# Designing a minibinder against an RmlD-like domain

The target was an RmlD-like substrate binding domain-containing protein from Actinomycetes.

Target sequence: MPDPVTPYGAAKAAAETGVLLVHPGAVVARTSLIIGDGKSEHERAVHELATGARDGVLFTDDIRCPVHVADLAAALLELASADTSGMHHLGGSEALSRHELGTLIARRDGLDATQLPTGLRAHTALRGPLDVRLDSRATQRRLRTTLRGAHQFLTPTA

Starting binder: MEKEKKFKPPQLDIIAKGKDIYLLADIDGKLKPLERITLPDDGKITKELRDELKELLEDIQDMIEKN

Backbone model:
């Protein structure tokens, strides 16, 4: 249970709520794992796990809604330029485990996905929720930008 | 046999107020410096502005993952 020794974690959660109390016209956006075009730390970690250059596993029980960085940027600018306010969810449209995400990244990048080590986060000492699904449908209805799912933005080119 | 866990969830807060977008990263209870992008007064979103925001988001994500 060693945890943030500072008040920042608690202050940050309160600040999200407090921003909307003080600034009712503000948008507070929550996102999920941000995936780019091959250069992010997530993608580098998958490369290194697949080749054995990094120790570790990709969890099969740790669920997120990965979002492509281009979709996230466009959505944020769209929300900031519109007459919108409140809490918004800007995750990708598909929920995946960390291992499923790693598999898609490996296949996009020509790596052998069968080499990706797996594990269960529930069997470790890591804290926090395992299934952090982000339902972005309400925000998606207000956007012209499509918040793509990982299978859409990580599909290998022919 | 010690397993090193390198895949921490991102803890990114993004706040848009008026024409400003504030990026705030919480890494292991430490709040990283706030970056700000201001939309132009005419509301036009250029490719350059989108690219700048993309780079900032990628940089912050990488900071979060390394910690």
């Amino acid at each position: 249970m060693p945890d943030p020794v500072t008040p920042y974690g608690a202050a940050k959660a309160a600040a999200e709520t407090g921003v909307l109390l003080v600034h009712p016209g503000a948008v507070v956006a929550r996102t999920s794992l941000i995936i780019g075009d091959g250069k992010s730390e997530h993608e580098r970690a998958v490369h290194e796990l697949a080749t054995g250059a990094r120790d570790g596993v990709l969890f099969t029980d740790d669920i997120r809604c990965p979002v492509h960085v281009a979709d996230l940027a466009a959505a944020l600018l769209e929300l900031a330029s519109a007459d919108t306010s409140g809490m918004h969810h800007l995750g990708g449209s598909e929920a995946l485990s960390r291992h499923e995400l790693g598999t898609l990244i490996a296949r996009r990048d020509g790596l052998d996905a069968t080499q990706l080590p797996t594990g269960l986060r529930a069997h470790t000492a890591l804290r926090g929720p395992l299934d952090v699904r982000l339902d972005s449908r309400a925000t998606q209805r207000r956007l012209r930008t499509t918040l793509r799912g990982a299978h859409q933005f990580l599909t290998p080119t022919a | 046999m010690e397993k090193e866990k390198k895949f921490k969830p991102p803890q990114l807060d993004i706040i848009a107020k008026g024409k400003d977008i504030y990026l705030l990263a919480d890494i292991d209870g430490k709040l990283k410096p706030l970056e700000r992008i201001t939309l132009p007064d005419d509301g036009k979103i250029t490719k350059e502005l989108r690219d700048e925001l993309k780079e900032l988001l990628e940089d912050i994500q990488d900071m979060i993952e390394k910690n």

Nothing here was measured: every structure and every effect on binding is a computed prediction.

## 1. L53V, K54R and L57A

In the binder's helix, Leu53 touched target Ala73, Leu76 and Leu77, Lys54 met target Val69 and Ala70, and Leu57 lay against target Val69, Leu72, Ala73 and Leu76. As a result of L53V, K54R and L57A, predicted affinity was lost, and the starting design remained the baseline. The candidate could not be placed reliably on the target. Shortening two leucines probably left a hydrophobic surface poorly covered, although no edit could be blamed individually.

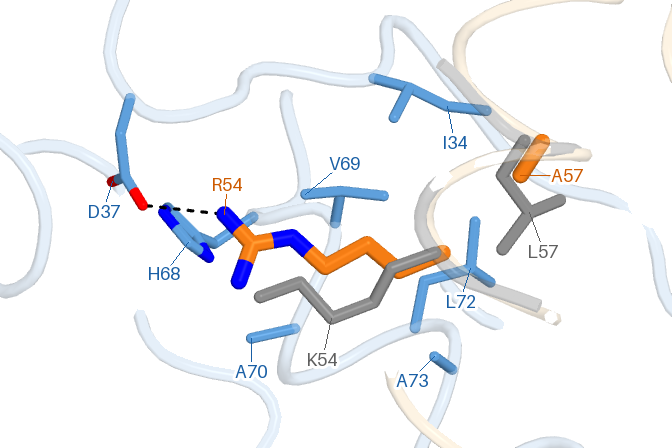
K54R and L57A near target Val69, Ala70, Leu72 and Ala73, with old side chains gray, new ones orange and target residues blue. The close-ups each come from a single predicted structure, whose polar contacts are dashed; the description keeps to bonds found in a majority of the models.

## 2. L31S and E65D

Binder Leu31, in the third strand, grazed target Lys12, while the helix's Glu65 touched target Glu41 and His42. The computed verdict on L31S with E65D was inconsequential, and the baseline stood. Binder Ser31 made no lasting contact, but Asp65 kept target Glu41 and hydrogen-bonded to the His42 backbone, so the shorter acid apparently sufficed.

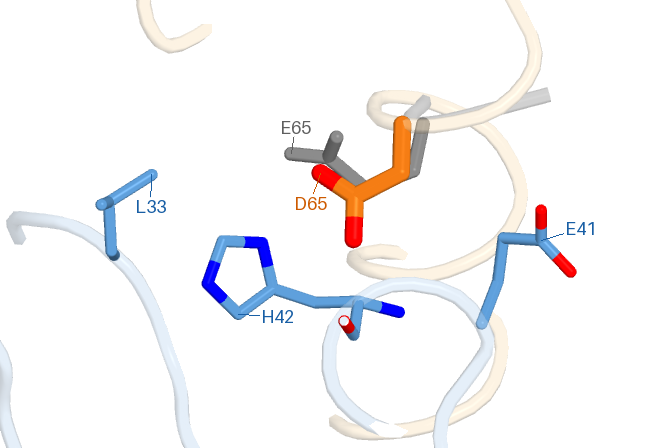
E65D beside target Leu33, Glu41 and His42.

## 3. L12R, D26E and E58L

The binder's first-strand Leu12 touched target Thr31, its second-strand Asp26 brushed target Tyr8 and Lys12, and its helical Glu58 met target Val69. The binder was modified through L12R, D26E and E58L, and its predicted affinity held steady, so none was kept. In a shifted pose, binder Arg12 formed a backbone hydrogen bond with target Thr31, Glu26 had no stable partner, and Leu58 touched target Ser40 and Val69. Repulsion between binder Asp62 and target Glu41, now close together, may have offset any gain.

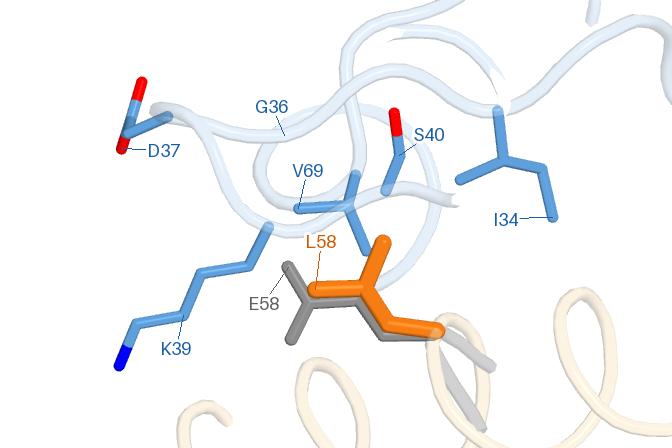
E58L near target Ile34, Ser40 and Val69.

## 4. K6W, L24W and L53V

The binder's loop residue Lys6 and strand residue Leu24 had no settled contacts, whereas its Leu53 touched target Ala73, Leu76 and Leu77. With K6W, L24W and L53V, the candidate was expected to bind much as before, and the baseline stayed. Binder Trp6 reached target Pro7, Trp24 stayed unengaged, and Val53 let go of target Leu76. Either valine was tolerable or new loop contacts compensated for it.

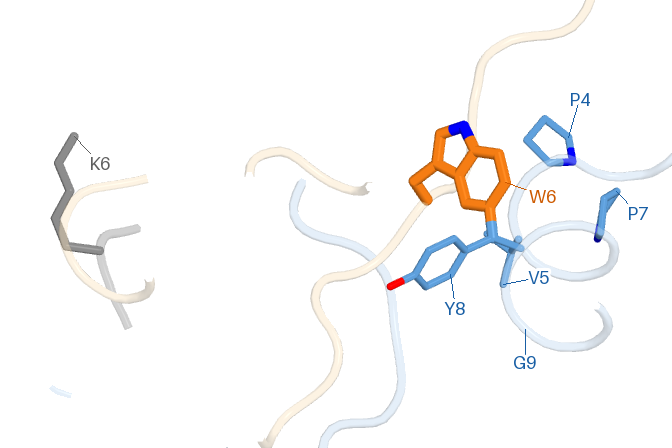
K6W near target Pro7 and Tyr8, with the old binder laid onto the new pose.

## 5. L53V and K54P

Binder Leu53 and Lys54 together covered the target helix from Val69 to Leu77. Modelled engagement by the candidate carrying L53V and K54P waned, and both edits were dropped. Binder Val53 again missed target Leu76, Pro54 touched target Val69 and Ala73, and a shift in pose parted binder Arg50 from target Leu77. Proline, which lacks the amide hydrogen that a helix needs, was the likelier cause.

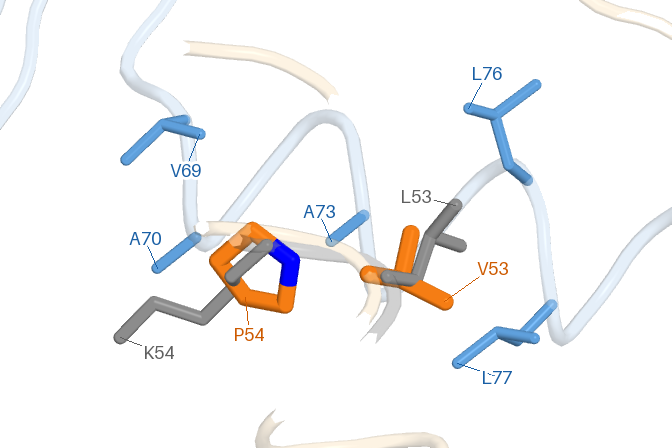
L53V and K54P against target Val69, Ala70, Ala73, Leu76 and Leu77.

## 6. K17D, L34Y and D62N

The binder's first-strand Lys17 touched target His23 and Ala26, and its third-strand Leu34 had no regular partner. Its helical Asp62 met target Ser40 and Glu41, hydrogen-bonding to the latter's backbone. As a result of K17D, L34Y and D62N, predicted affinity was gained, and all three entered the baseline.

The pose shifted, and binder Asp17 added a hydrogen bond to target His23. Binder Tyr34 stayed unengaged, while Asn62 kept the aspartate's contacts. The new bond, or removal of a negative charge beside target Glu41, could have explained the gain.

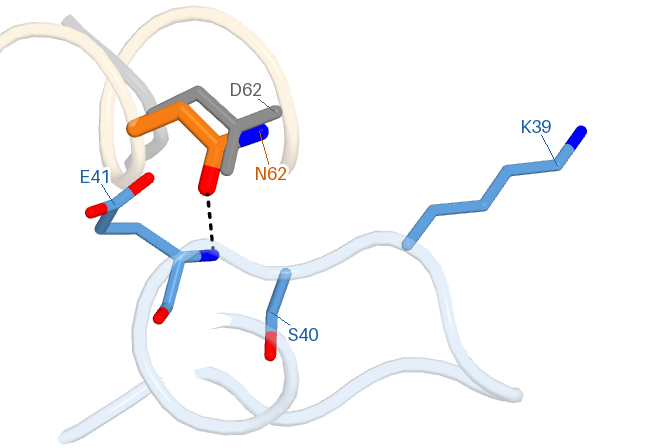
D62N beside target Lys39, Ser40 and Glu41.

## 7. F7N and E65D

Binder Phe7, in the opening loop, had no persistent contact, and Glu65 rested on target Glu41 and His42. Computation judged F7N with E65D inconsequential, and neither was retained. As the pose moved, binder Asn7 formed a backbone hydrogen bond with target Arg127, while Asp65 lost target His42. These changes may have been minor or may have cancelled.

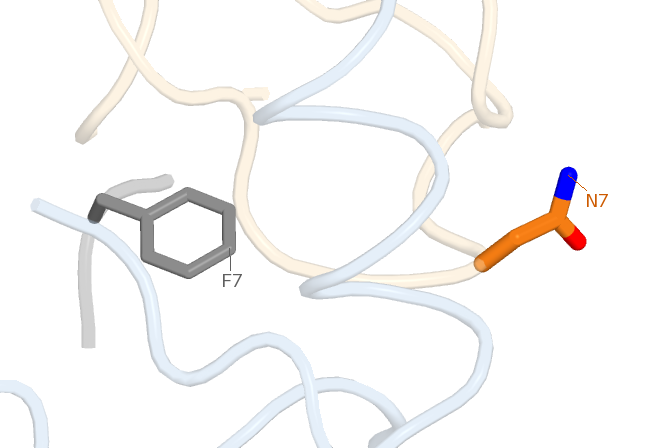
F7N, with the old binder laid onto the new pose and no target residue close enough to draw.

## 8. Y22L and L39A

The binder's second-strand Tyr22 made no sustained contact, while its loop residue Leu39 leaned on target Ala80 and Ser81. Through Y22L and L39A the binder was altered, and its predicted affinity fell sharply, leaving the baseline in place. Neither new residue held the target. Lost packing at the end of the target helix may have mattered, or the tyrosine may have supported the binder's own fold.

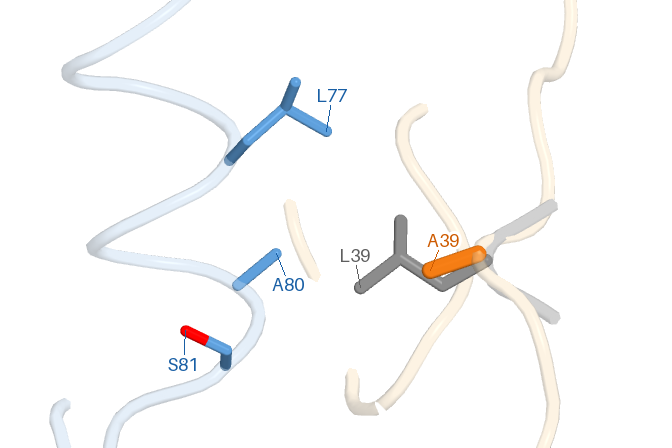
L39A near target Leu77, Ala80 and Ser81.

## 9. A16I and K54I

Binder Ala16, in the first strand, paired its backbone with target Val27 and touched target Ala80, while binder Lys54 met target Val69 and Ala70. With A16I and K54I, the candidate was predicted to bind more avidly and became the baseline.

Binder Ile16 preserved the pairing and nestled among target Val27, Leu76, Leu79 and Ala80. Binder Ile54 added target Ala73, and Leu39 reached target Leu77. Fuller burial of this nonpolar surface probably outweighed the loss of the hydrogen bond between binder Asp17 and target His23, though neither edit was tested alone.

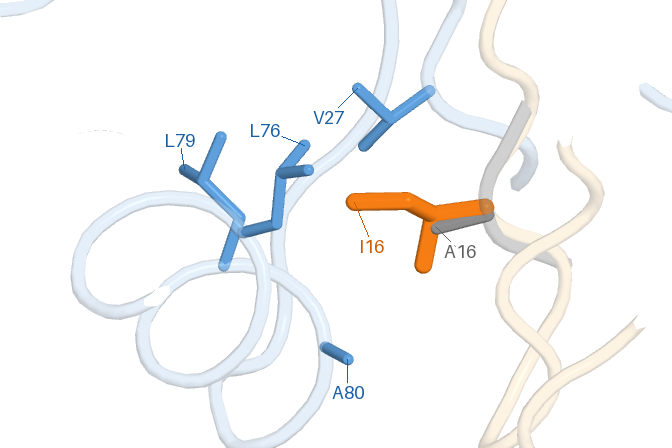
A16I among target Val27, Leu76, Leu79 and Ala80.

## 10. E2Q and L39A

Binder Glu2, near the amino terminus, lacked a stable contact, while Leu39 touched target Leu77, Ala80 and Ser81. Predicted engagement by the candidate with E2Q and L39A persisted essentially unchanged, and the baseline stood. Binder Gln2 stayed free, and Ala39 retained target Ala80. The contrast with candidate 8 suggested that Y22L had done the damage there, or that the added isoleucines now made binder Leu39 dispensable.

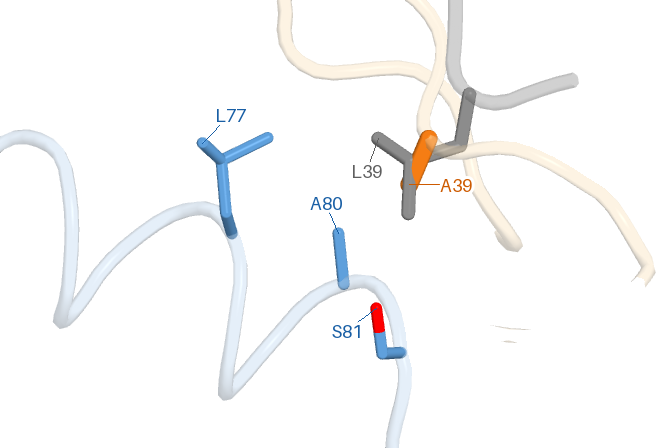
L39A beside target Leu77, Ala80 and Ser81.

## 11. L12F, L49H and L57K

Binder Leu12 skimmed target Thr31 and Ile34. In the binder's helix, Leu49 touched target Leu77, and Leu57 covered target Val69, Leu72, Ala73 and Leu76. As a result of L12F, L49H and L57K, much predicted affinity was lost, and the edits were discarded.

In an altered pose, binder Phe12 made a backbone hydrogen bond to target Thr31, and His49 disengaged. Binder Lys57 left the hydrophobic patch for target Ile34 and the Ser32 backbone. The cost of burying polar or charged groups against nonpolar side chains was the likely reason.

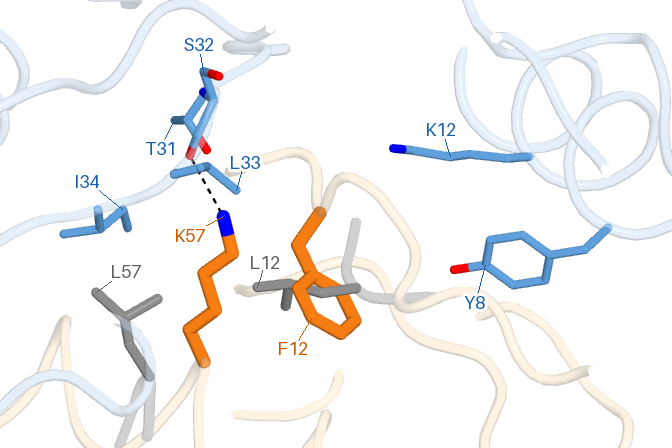
L57K and L12F near target Thr31, Ser32 and Ile34, with the old binder laid onto the new pose.

## 12. D26R and P33L

Binder Asp26 lightly touched target Lys12, and binder Pro33, in the third strand, had no consistent contact. The computed verdict on D26R with P33L was beneficial, and both joined the baseline. Neither new residue settled against the target, although binder Leu57 gained target Ile34. Direct contacts did not explain the improvement; replacing proline may have steadied the binder's sheet.

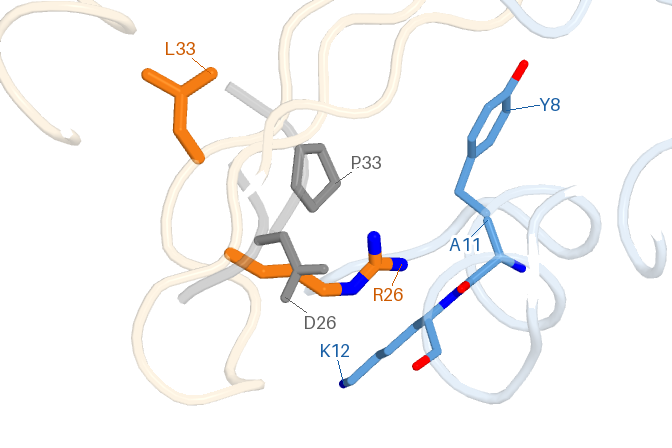
D26R and P33L with target Tyr8, Ala11 and Lys12.

## 13. F7N and L24M

Binder Phe7 now rested on target Arg127, while binder Leu24 still lacked a partner. The binder was modified through F7N and L24M, and its expected affinity held steady, so neither edit advanced. Binder Asn7 and Met24 made no lasting contacts, suggesting that the aromatic ring had contributed little.

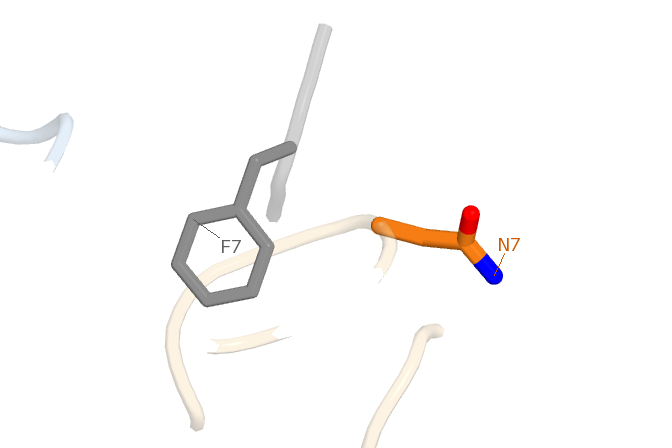
F7N, with the old binder overlaid on the new pose and no target residue within drawing range.

## 14. I16R and N62L

Binder Ile16 paired with target Val27 and contacted target Leu76, Leu79 and Ala80, while binder Asn62 hydrogen-bonded to the backbone of target Glu41. With I16R and N62L, the candidate was predicted to bind far less avidly and was set aside.

The pose changed: binder Arg16 bonded to the backbone of target Gly25, and strand pairing with target Val27 and Ala29 disappeared. Binder Leu62 merely grazed target Lys39. Arginine probably could not occupy the nonpolar site, and leucine offered no side-chain hydrogen bond, so both may have contributed.

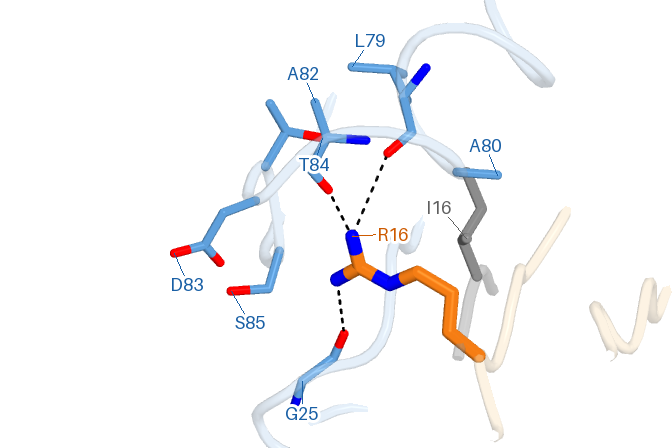
I16R near target Gly25, Leu79 and Ala80, with the old binder laid onto the new pose.

## 15. F7W and E65L

Binder Phe7 touched target Arg127, and binder Glu65 now had a salt bridge to target Arg98 as well as contacts with Glu41 and His42. Modelled engagement by the candidate bearing F7W and E65L persisted much as before, and the baseline remained. Binder Trp7 only brushed target Leu126 and Arg127, while Leu65 kept the packing without the salt bridge. That bridge was either dispensable or perhaps offset by a new hydrogen bond from binder Gln61 to target His42.

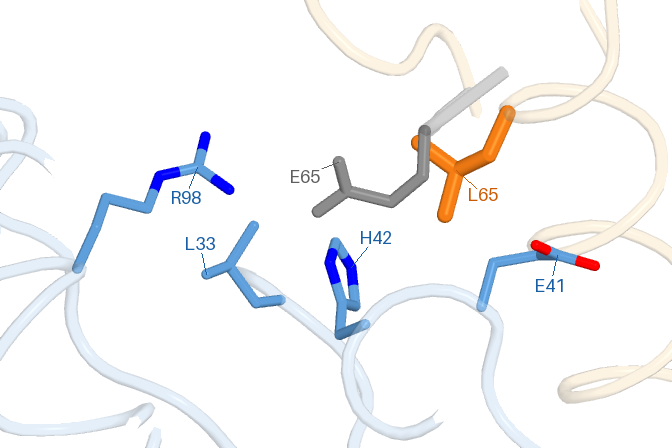
E65L near target Glu41, His42 and Arg98.

## 16. Q61W and E65D

The binder's helical Gln61 hydrogen-bonded to the backbone of target Ile34, and its Glu65 met target Glu41, His42 and Arg98. As a result of Q61W and E65D, predicted affinity was neither gained nor lost, and neither edit was adopted. Binder Trp61 spread over target Ser32, Leu33 and Ile34, and both new residues hydrogen-bonded to target His42. These additions may simply have replaced the lost backbone bond and salt bridge.

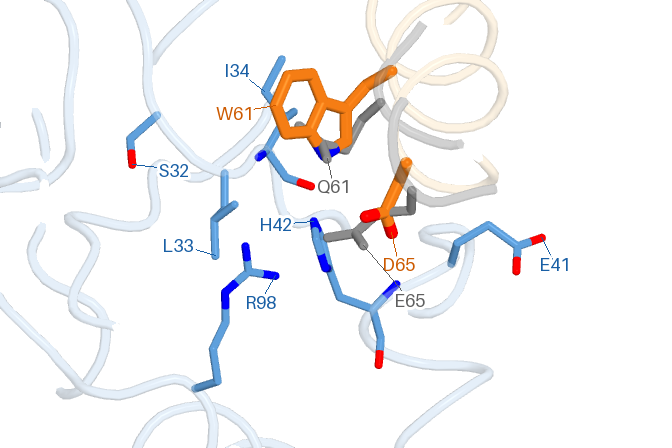
Q61W and E65D near target Ser32, Leu33, Ile34, His42 and Arg98.

## What the target wants from a binder

Candidate 12 was the best design, carrying A16I, K17D, D26R, P33L, L34Y, K54I and D62N. It was predicted to be far better than the start, and its interface was modelled with confidence.

Final binder: MEKEKKFKPPQLDIIIDGKDIYLLARIDGKLKLYERITLPDDGKITKELRDELIELLEDIQNMIEKN

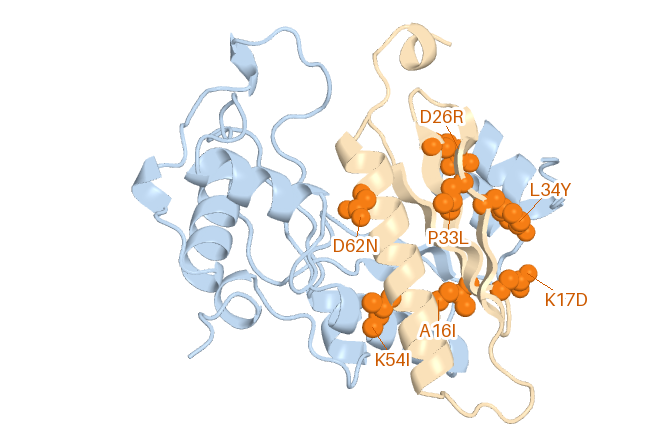
The final complex, with the target pale blue, the binder pale orange and side chains that differ from the start as orange spheres.

The predictions favored a binder strand whose Ile14 and Ile16 paired with the backbone of target Ala29 and Val27 while packing against target Leu76. They also favored aliphatic cover for the target helix from Val69 to Ala80, supplied by binder Ile16, Ile21, Leu49, Leu53, Ile54 and Leu57. Beside target Glu41, they leaned toward a neutral, hydrogen-bonding side chain at binder position 62. Binder positions 7, 61 and 65 tolerated the alternatives tried, but extra contacts there brought no predicted gain.

Because edits came in groups, each preference remained an inference. The predictions argued against charge at binder positions 16 and 57, polarity at 49, alanine at 57, leucine at 62 and proline within the helix. They also suggested caring for the sheet behind the interface, by keeping binder Tyr22 and avoiding proline at binder position 33.